The surface of L-dopachrome isomerase (a Clostridia protein) that this binder covers is a run of helical residues, E76, K77, A80, V81, D84, N87 and R88, followed by a loop, S93, P94 and D95. It mixes small greasy patches with charged and polar side chains, so a binder needs both shape and matching polarity here.

The target sequence is: MPYINLKTTKKVSDEKCEAIKTAFGKAIETFPGKTEAWLMVGIDDGARLWFKGDASSDSAIVDVELLGTTTNEYAEKMTAVVCDILNRELEISPDRIYVKYREYDKWGWNGQNF

The binder is a nanobody, a single antibody domain that grips mainly through three loops, CDR1 to CDR3. Its residues are counted sequentially along the chain, not by an antibody numbering scheme.

The starting binder sequence is: QVQLVETGGGLVQAGGSLRLSCVASGGNYSINYMGWFRQAPGKERDFVAGINFKFDILYYQDSVKGRFTISRDNAKNTVYLQMNSLKPEDTAVYYCKAPLTRRDNRRRVAEVWGRGTLVTVSS

The predicted pose of the binder on its target:
């Protein structure tokens, strides 16, 4: 049960939204037992973000949220994958991308918890 | 100063094969990722394939998956794009691109593009 949310200064076309959604669907497999079948992807484009006090270049912050636990190794690999995706699709420099991770022990769906 | 140079383009019949090369040269920079892009006349530049060197992750656009293979030769600072079963819609200028990181990790250098190599696939 994963969730990936992209927030970025970039305006993202419908075509690029589809490309990023598909790429994140594959990327979530970095975590053992996670697949696109339960993945929710959110994209917040055109956001007002300042990184290091600056908005003259595009930036992004990505939230990766998981039911269960993960390791630093898998998270580090996921960070590389997310940065590669955002660089190729949106031309955002990796040094202006944050990726952060949160583990949850409770997650609801369809009126019940897992 | 880092340069990326593409070679291997040319004219080929549909169904044929070509191998593109991207050679990186110059500077005290490391390349952790390289992507191939293509631009057909009147079209926007599209992602084709990419490689993450740190984790050996390969990326492919769906339209080329199974036909194109990206690989690298560590000893030669070279990334290859093997293009098989070429179709007329693969006709484009192909570019390689890399974001650069200085080896000392003190600051990042901006992205570098190659000049491109033309691939023409005749029907």

Every structure and every outcome below is inferred from a structure prediction model's own judgment of the interface; nothing here was measured.

In the starting model, binder Y33 (CDR1) packs against target D84. In CDR2, N52 and Y59 each pack on D84 and hydrogen-bond to it, F55 covers E76, K77 and A80, and I57 rests on K77. In CDR3, P99 sits against N87 and P94, and R108 lies against D95. Framework residues F37 and F47 pack on R88. This design is the first current lead; each variant is built on the current lead of its moment.

The first variant carries Y59K and R108Y. Binding of the binder after this pair is predicted to be much worse than that of the current lead. Y59 was packing on target D84 and hydrogen-bonding to it, while R108 lay against D95. The model no longer places either new residue reliably, so their contacts cannot be read. A likely reason is that lysine, though its charge is opposite to that of D84, lacks tyrosine's aromatic ring. The two mutations are not separated, and neither is kept.

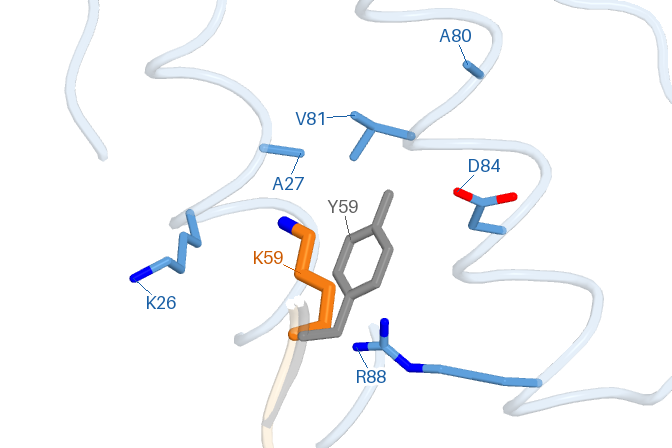
Y59K laid onto the earlier design's pose, with the old side chain gray, the new one orange and target residues K26, A27, A80, V81, D84 and R88 blue. In every panel, a dashed line is a polar contact in that particular model; the text follows the consensus of the predictions, so the two can differ.

Next come N52S and I57L, both in CDR2. As for this pair, the binder ends up binding much worse, by the model's estimate. N52 held D84 by packing and a hydrogen bond; I57 packed on K77. Neither replacement gets a dependable position. Serine is polar but shorter than asparagine, so it may not reach D84 as well, whereas I57L is a modest swap between greasy side chains of equal size. Still, the pair was tested together, and the blame cannot be assigned. The lead is unchanged.

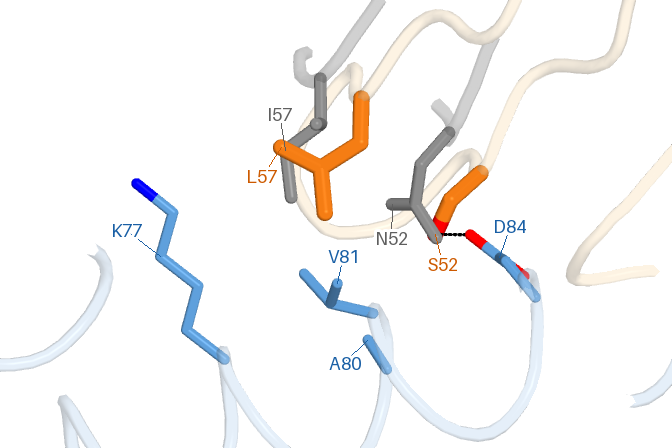
N52S and I57L beside target residues K77, A80, V81 and D84.

The following variant combines F55G in CDR2 with P99D in CDR3. Put simply, these mutations make this binder stick to the target much less tightly, according to the prediction. F55 was the broadest greasy contact, lying over E76, K77 and A80, and P99 packed on N87 and P94. With both changed, the modelled interface is too uncertain to interpret. Glycine has no side chain, so the cover F55 gave is probably lost, though P99D may contribute too. Both are dropped.

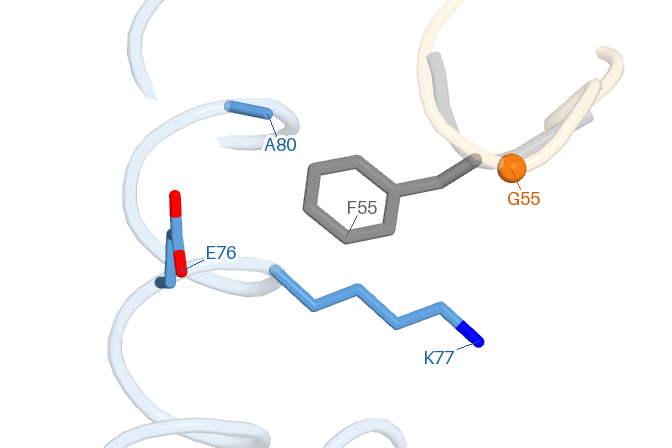
F55G laid onto the earlier design's pose, near target residues E76, K77 and A80.

The binder is then altered by Y59L and E111S. Its predicted grip on the target is thereby loosened, and by a large margin. Y59 is again the residue that packs on D84 and hydrogen-bonds to it; E111, in CDR3, makes only a marginal contact with N87. The new side chains have no trustworthy placement. Leucine keeps some greasy bulk but cannot make a side-chain hydrogen bond, which probably hurts beside charged D84. E111S remains untested alone, and the lead stays as it was.

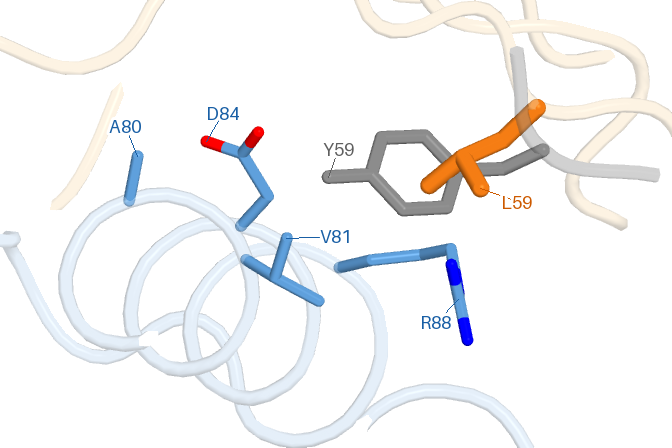
Y59L beside target residues A80, V81, D84 and R88.

N52W and P99V come next. Taken together, they appear to disfavor binding strongly in the model. N52 supplies packing and a hydrogen bond to D84, and P99 packs on N87 and P94. Neither new residue settles into a reliable pose. Tryptophan is far larger than asparagine, so crowding near D84 is a plausible cause, but P99V could share the responsibility. Neither is carried forward.

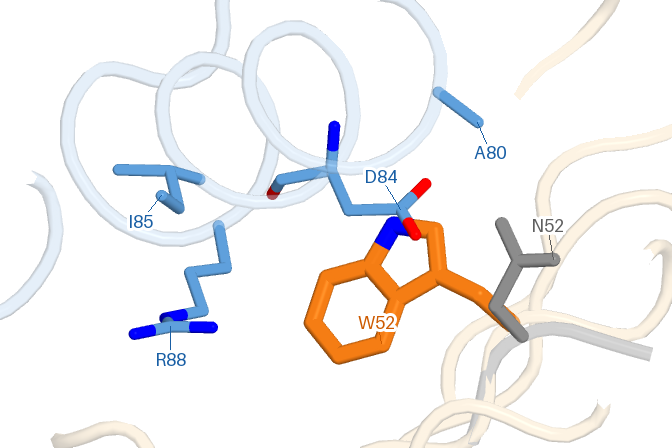
N52W laid onto the earlier design's pose, near target residues A80, D84, I85 and R88.

Now Y33F in CDR1 is paired with E111Q in CDR3. In summary, Y33F with E111Q is a predicted improvement. Y33 packed on D84; F33 packs on both D84 and R88. E111 hardly met N87, while Q111 hydrogen-bonds to it. V109, itself unchanged, now packs on D95 as well. Swapping a charged acid for a neutral amide probably suits N87, itself an amide, but the gain belongs to the pair. Both mutations are kept, giving a new current lead with F33 and Q111.

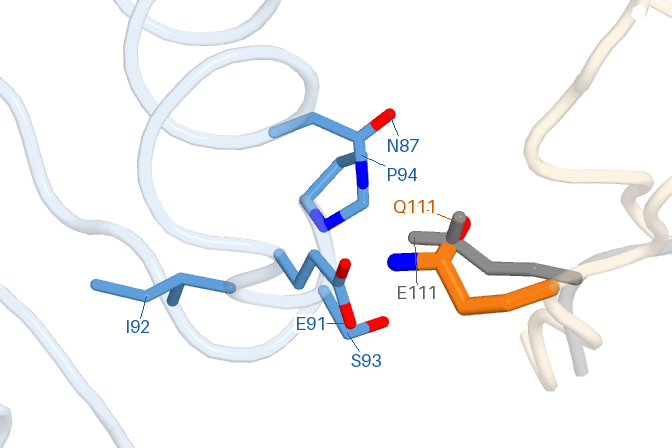
E111Q beside target residues N87, E91, I92, S93 and P94.

On this lead, the next variant tries I57V and V109T. Binding of the binder after these mutations is predicted to be on par with that of the current lead. I57 packed on K77; V57 packs on V81 instead. V109 packed on D95, and T109 keeps that contact while its backbone gains a hydrogen bond to the same residue. These are small changes in size, which may be why they are tolerated. With no clear gain, neither is adopted.

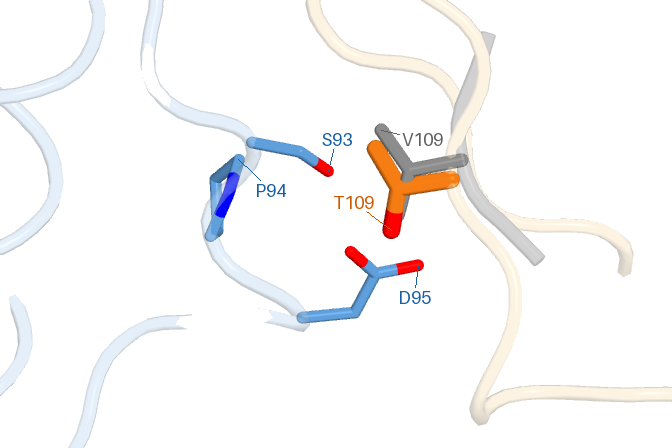
V109T beside target residues S93, P94 and D95.

A broader variant carries F33W, N52P, I57M and K97S. As for this set, the binder ends up binding much worse in the prediction. The lead has F33 on D84 and R88, N52 packed on and hydrogen-bonded to D84, I57 on K77, and K97 only grazing N87 and E91. None of the four replacements is placed with confidence. Proline's side chain cannot hydrogen-bond, so the loss of N52's link to D84 is one likely contributor among several. All four are discarded.

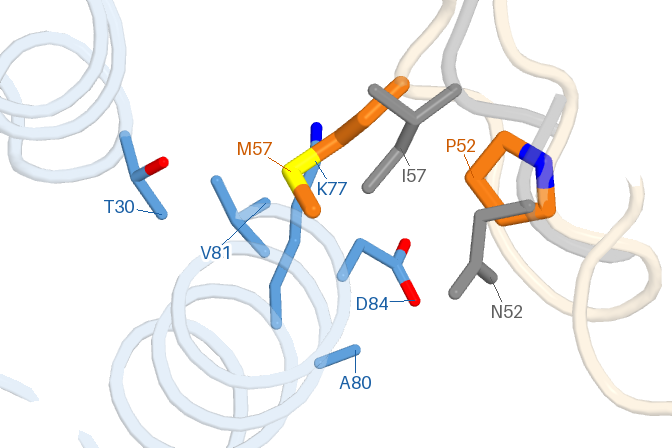
I57M and N52P laid onto the earlier design's pose, near target residues T30, K77, A80, V81 and D84.

N52Q and Y59H then change both CDR2 residues that hydrogen-bond to D84. Put simply, the pair is expected to make this binder stick to the target much less tightly. Both new side chains are polar, yet the model finds no dependable arrangement for either. Glutamine carries the same amide as asparagine on a longer chain, and histidine has a ring but no hydroxyl. The likely lesson is that polarity alone is not enough beside D84. The lead keeps N52 and Y59.

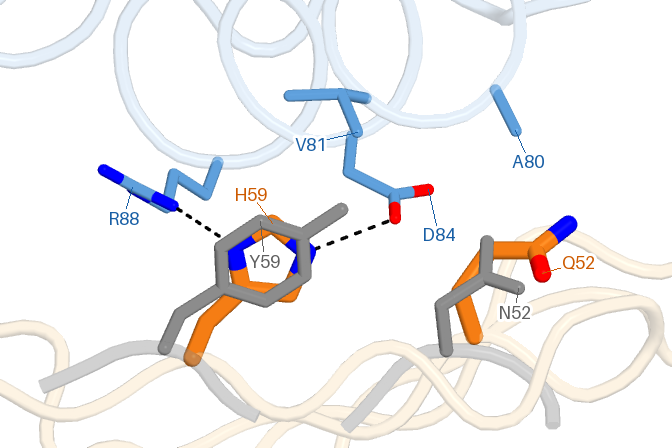
Y59H and N52Q beside target residues A80, V81, D84 and R88.

The binder is next altered by F33V and I57V. Its modelled grip on the target is thereby loosened, again severely. F33 packed on D84 and R88, and I57 on K77; the new contacts are too uncertain to describe. I57V was tolerated earlier beside V109T, so suspicion falls on F33V, where a small, nonaromatic side chain replaces a broad ring. That is an inference, since F33V was not tried alone. Neither mutation is kept.

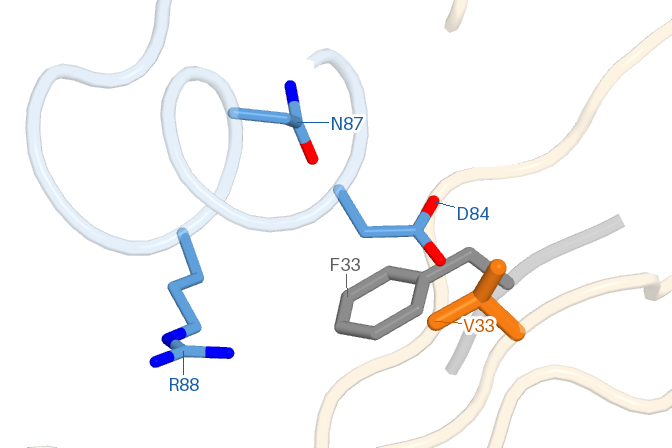
F33V beside target residues D84, N87 and R88.

Another variant brings together D56G, I57V, P99N and V109T. Taken as a set, they appear to be binding-neutral in the model. D56 had no steady target contact, and G56 has none either. V57 moves from K77 to V81, as before. P99 packed on N87 and P94; N99 hydrogen-bonds to N87, and unchanged K97 now does so too. T109 hydrogen-bonds to D95, where V109 had packed. New polar links probably offset the packing given up. The current lead is retained.

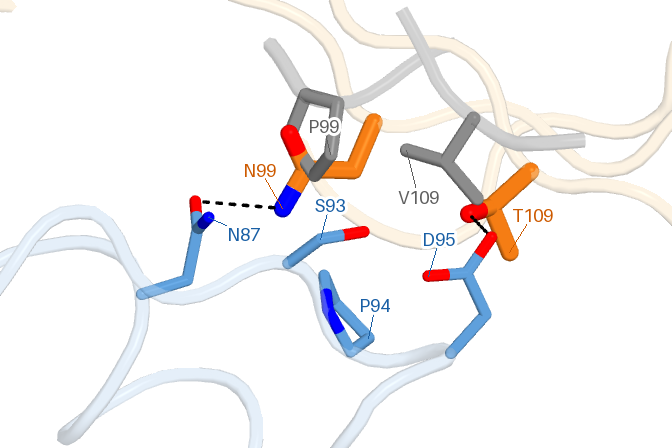
V109T and P99N beside target residues N87, S93, P94 and D95.

F33N and N52Y follow. In summary, F33N with N52Y is a predicted setback, and a large one. F33 gave aromatic packing on D84 and R88, while N52 packed on D84 and hydrogen-bonded to it. The model cannot place either new side chain convincingly. Asparagine is smaller and has no ring, and tyrosine is much bulkier than the asparagine it replaces, so each site probably receives the wrong size. The lead does not change.

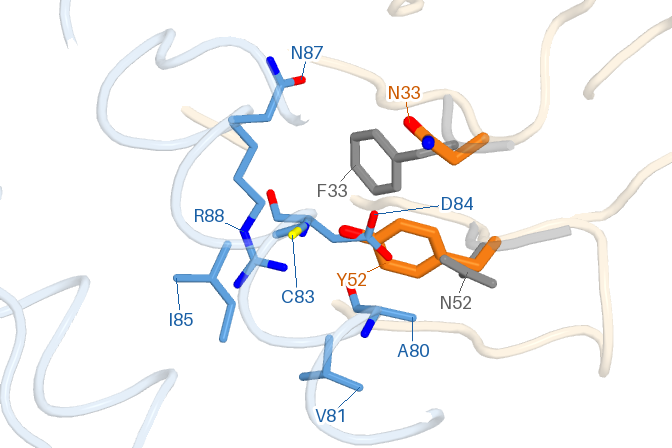
N52Y and F33N laid onto the earlier design's pose, near target residues A80, V81, C83, D84, I85, N87 and R88.

The next variant carries F53W in CDR2 and P99N in CDR3. Binding of the binder after this pair is predicted to be better than that of the current lead. Neither F53 nor W53 has a steady target contact. P99's packing on N87 and P94 gives way to a hydrogen bond from N99 to N87, and K97 gains one to N87 as well. Against this, F33 and N52 lose packing on D84. The polar side chains probably suit N87, but the same links appeared in the earlier neutral set, so they do not fully explain the gain. W53 and N99 join F33 and Q111 in the new lead.

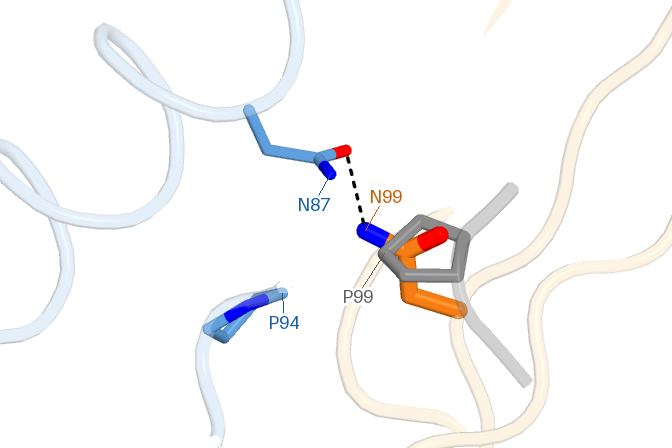
P99N beside target residues N87 and P94.

F33M and F55L are tried on that lead. As for this pair, the binder ends up binding much worse, the model predicts. F33 now only grazes D84, and M33 actually packs on it. F55, however, covered E76, K77 and A80, while L55 reaches only K77. Leucine is smaller than phenylalanine and has no ring, so the lost cover at 55 is the likelier problem, though the two were not separated. Both are rejected.

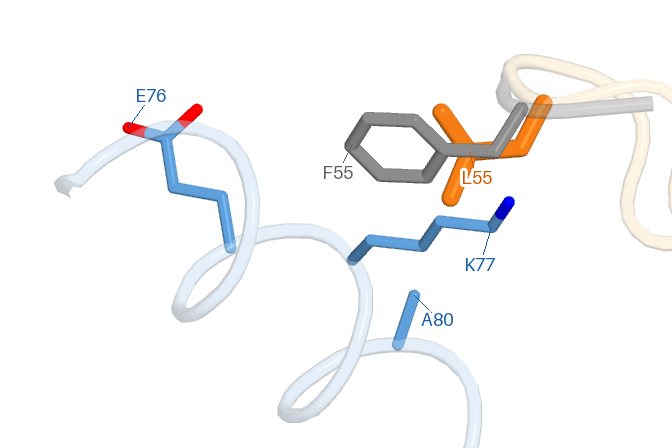
F55L beside target residues E76, K77 and A80.

Then I57V, R102P, R107F and V109T arrive together. Put simply, this set is predicted to make this binder stick to the target more tightly. I57 brushed K77 and V81; V57 packs on V81. P102, like R102, has no steady contact, and F107, like R107, barely meets D95. V109 packed on P94 with a backbone hydrogen bond to D95; T109 keeps both and also packs on D95. F33 and N52 regain their packing on D84. The fuller contacts probably help, but no single mutation can claim the gain. All four are carried forward.

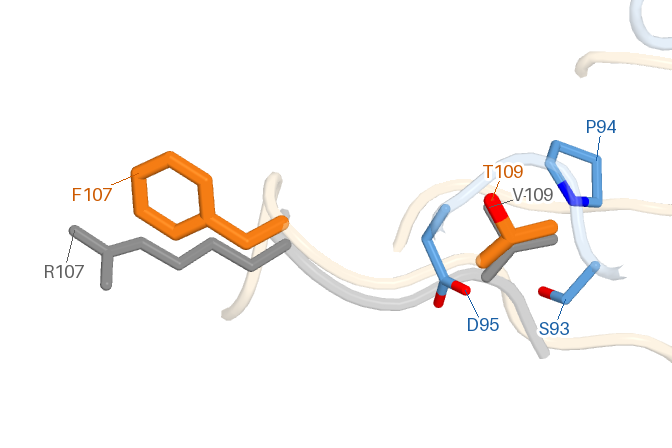
V109T and R107F beside target residues S93, P94 and D95.

The binder is now altered by F33I, F55L, R108L and T109I. Its predicted grip on the target is thereby loosened by a large margin. The lead had F33 on D84, F55 on E76, K77 and A80, R108 lightly touching D95, and T109 packed on P94 and D95 with its backbone bonded to D95. None of the new residues has a reliable pose. Losing two aromatic rings at once is a plausible cause, but the four effects cannot be untangled. The lead stands.

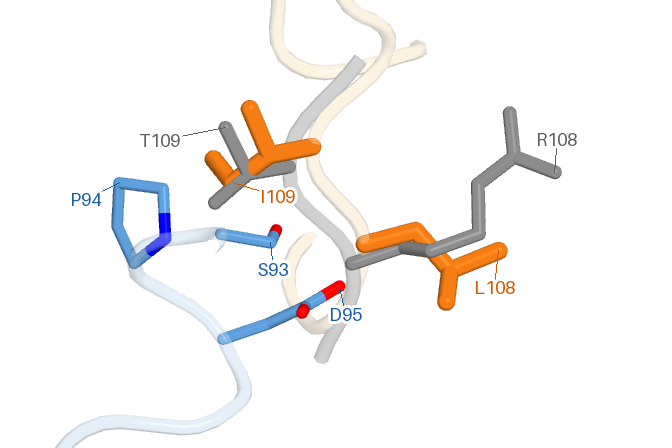
T109I and R108L beside target residues S93, P94 and D95.

F33I returns with a different partner, Y59T. Taken together, they appear to disfavor binding strongly in the model. F33 packs on D84, and Y59 packs on D84 and R88 while hydrogen-bonding to D84. Neither replacement is placed dependably. Threonine keeps a hydroxyl but loses tyrosine's ring, so it probably cannot fill the same space. F33I may add to the damage. Neither is kept.

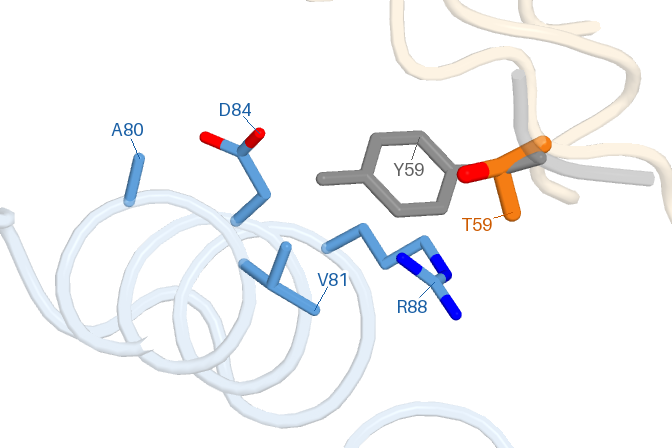
Y59T beside target residues A80, V81, D84 and R88.

N99H and R108I change two CDR3 positions. In summary, N99H with R108I is a predicted setback, again large. H99 keeps the hydrogen bond to N87 and even packs on it, and I108 grazes D95 just as R108 did. The visible loss is T109's packing on D95. Removing arginine's positive charge near acidic D95 may also matter, but these contacts do not fully account for so large a drop. The lead keeps N99 and R108.

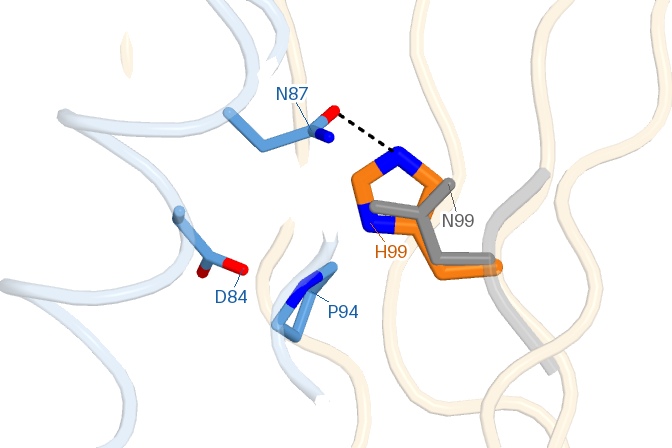
N99H beside target residues D84, N87 and P94.

The overall best is therefore the lead that carries Y33F, F53W, I57V, P99N, R102P, R107F, V109T and E111Q, predicted to bind far better than the starting design.

The final binder sequence is: QVQLVETGGGLVQAGGSLRLSCVASGGNYSINFMGWFRQAPGKERDFVAGINWKFDVLYYQDSVKGRFTISRDNAKNTVYLQMNSLKPEDTAVYYCKANLTPRDNRFRTAQVWGRGTLVTVSS

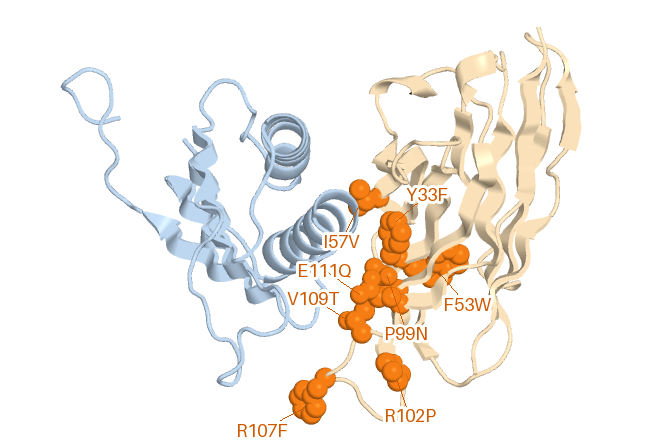
The whole final complex, with the target pale blue, the binder pale orange and the side chains that differ from the start shown as orange spheres.

What this target wants, as far as the predictions go, is a binder that holds D84 firmly from CDR2. They favor N52, a compact amide, and Y59, which joins a ring to a hydroxyl; every replacement tried at either position, whether larger, smaller, greasy or polar, came out much worse, though always with a companion mutation. At 33 they favor phenylalanine against D84: tryptophan, asparagine and the nonaromatic greasy residues all sat in losing variants. At 55 a broad aromatic side chain should cover E76, K77 and A80, and glycine and leucine are best avoided. Position 57 is more forgiving, with valine acceptable against V81. Around N87, polar side chains look useful: N99, Q111 and the existing K97 all hydrogen-bond to it in the final model, although histidine at 99 fell in a losing pair. Near P94 and D95, T109 fits well, and R108 is safest left alone, since its tyrosine, leucine and isoleucine replacements all appeared in losing variants. The parts played by W53, P102 and F107 remain open, because they arrived in winning groups without steady contacts of their own.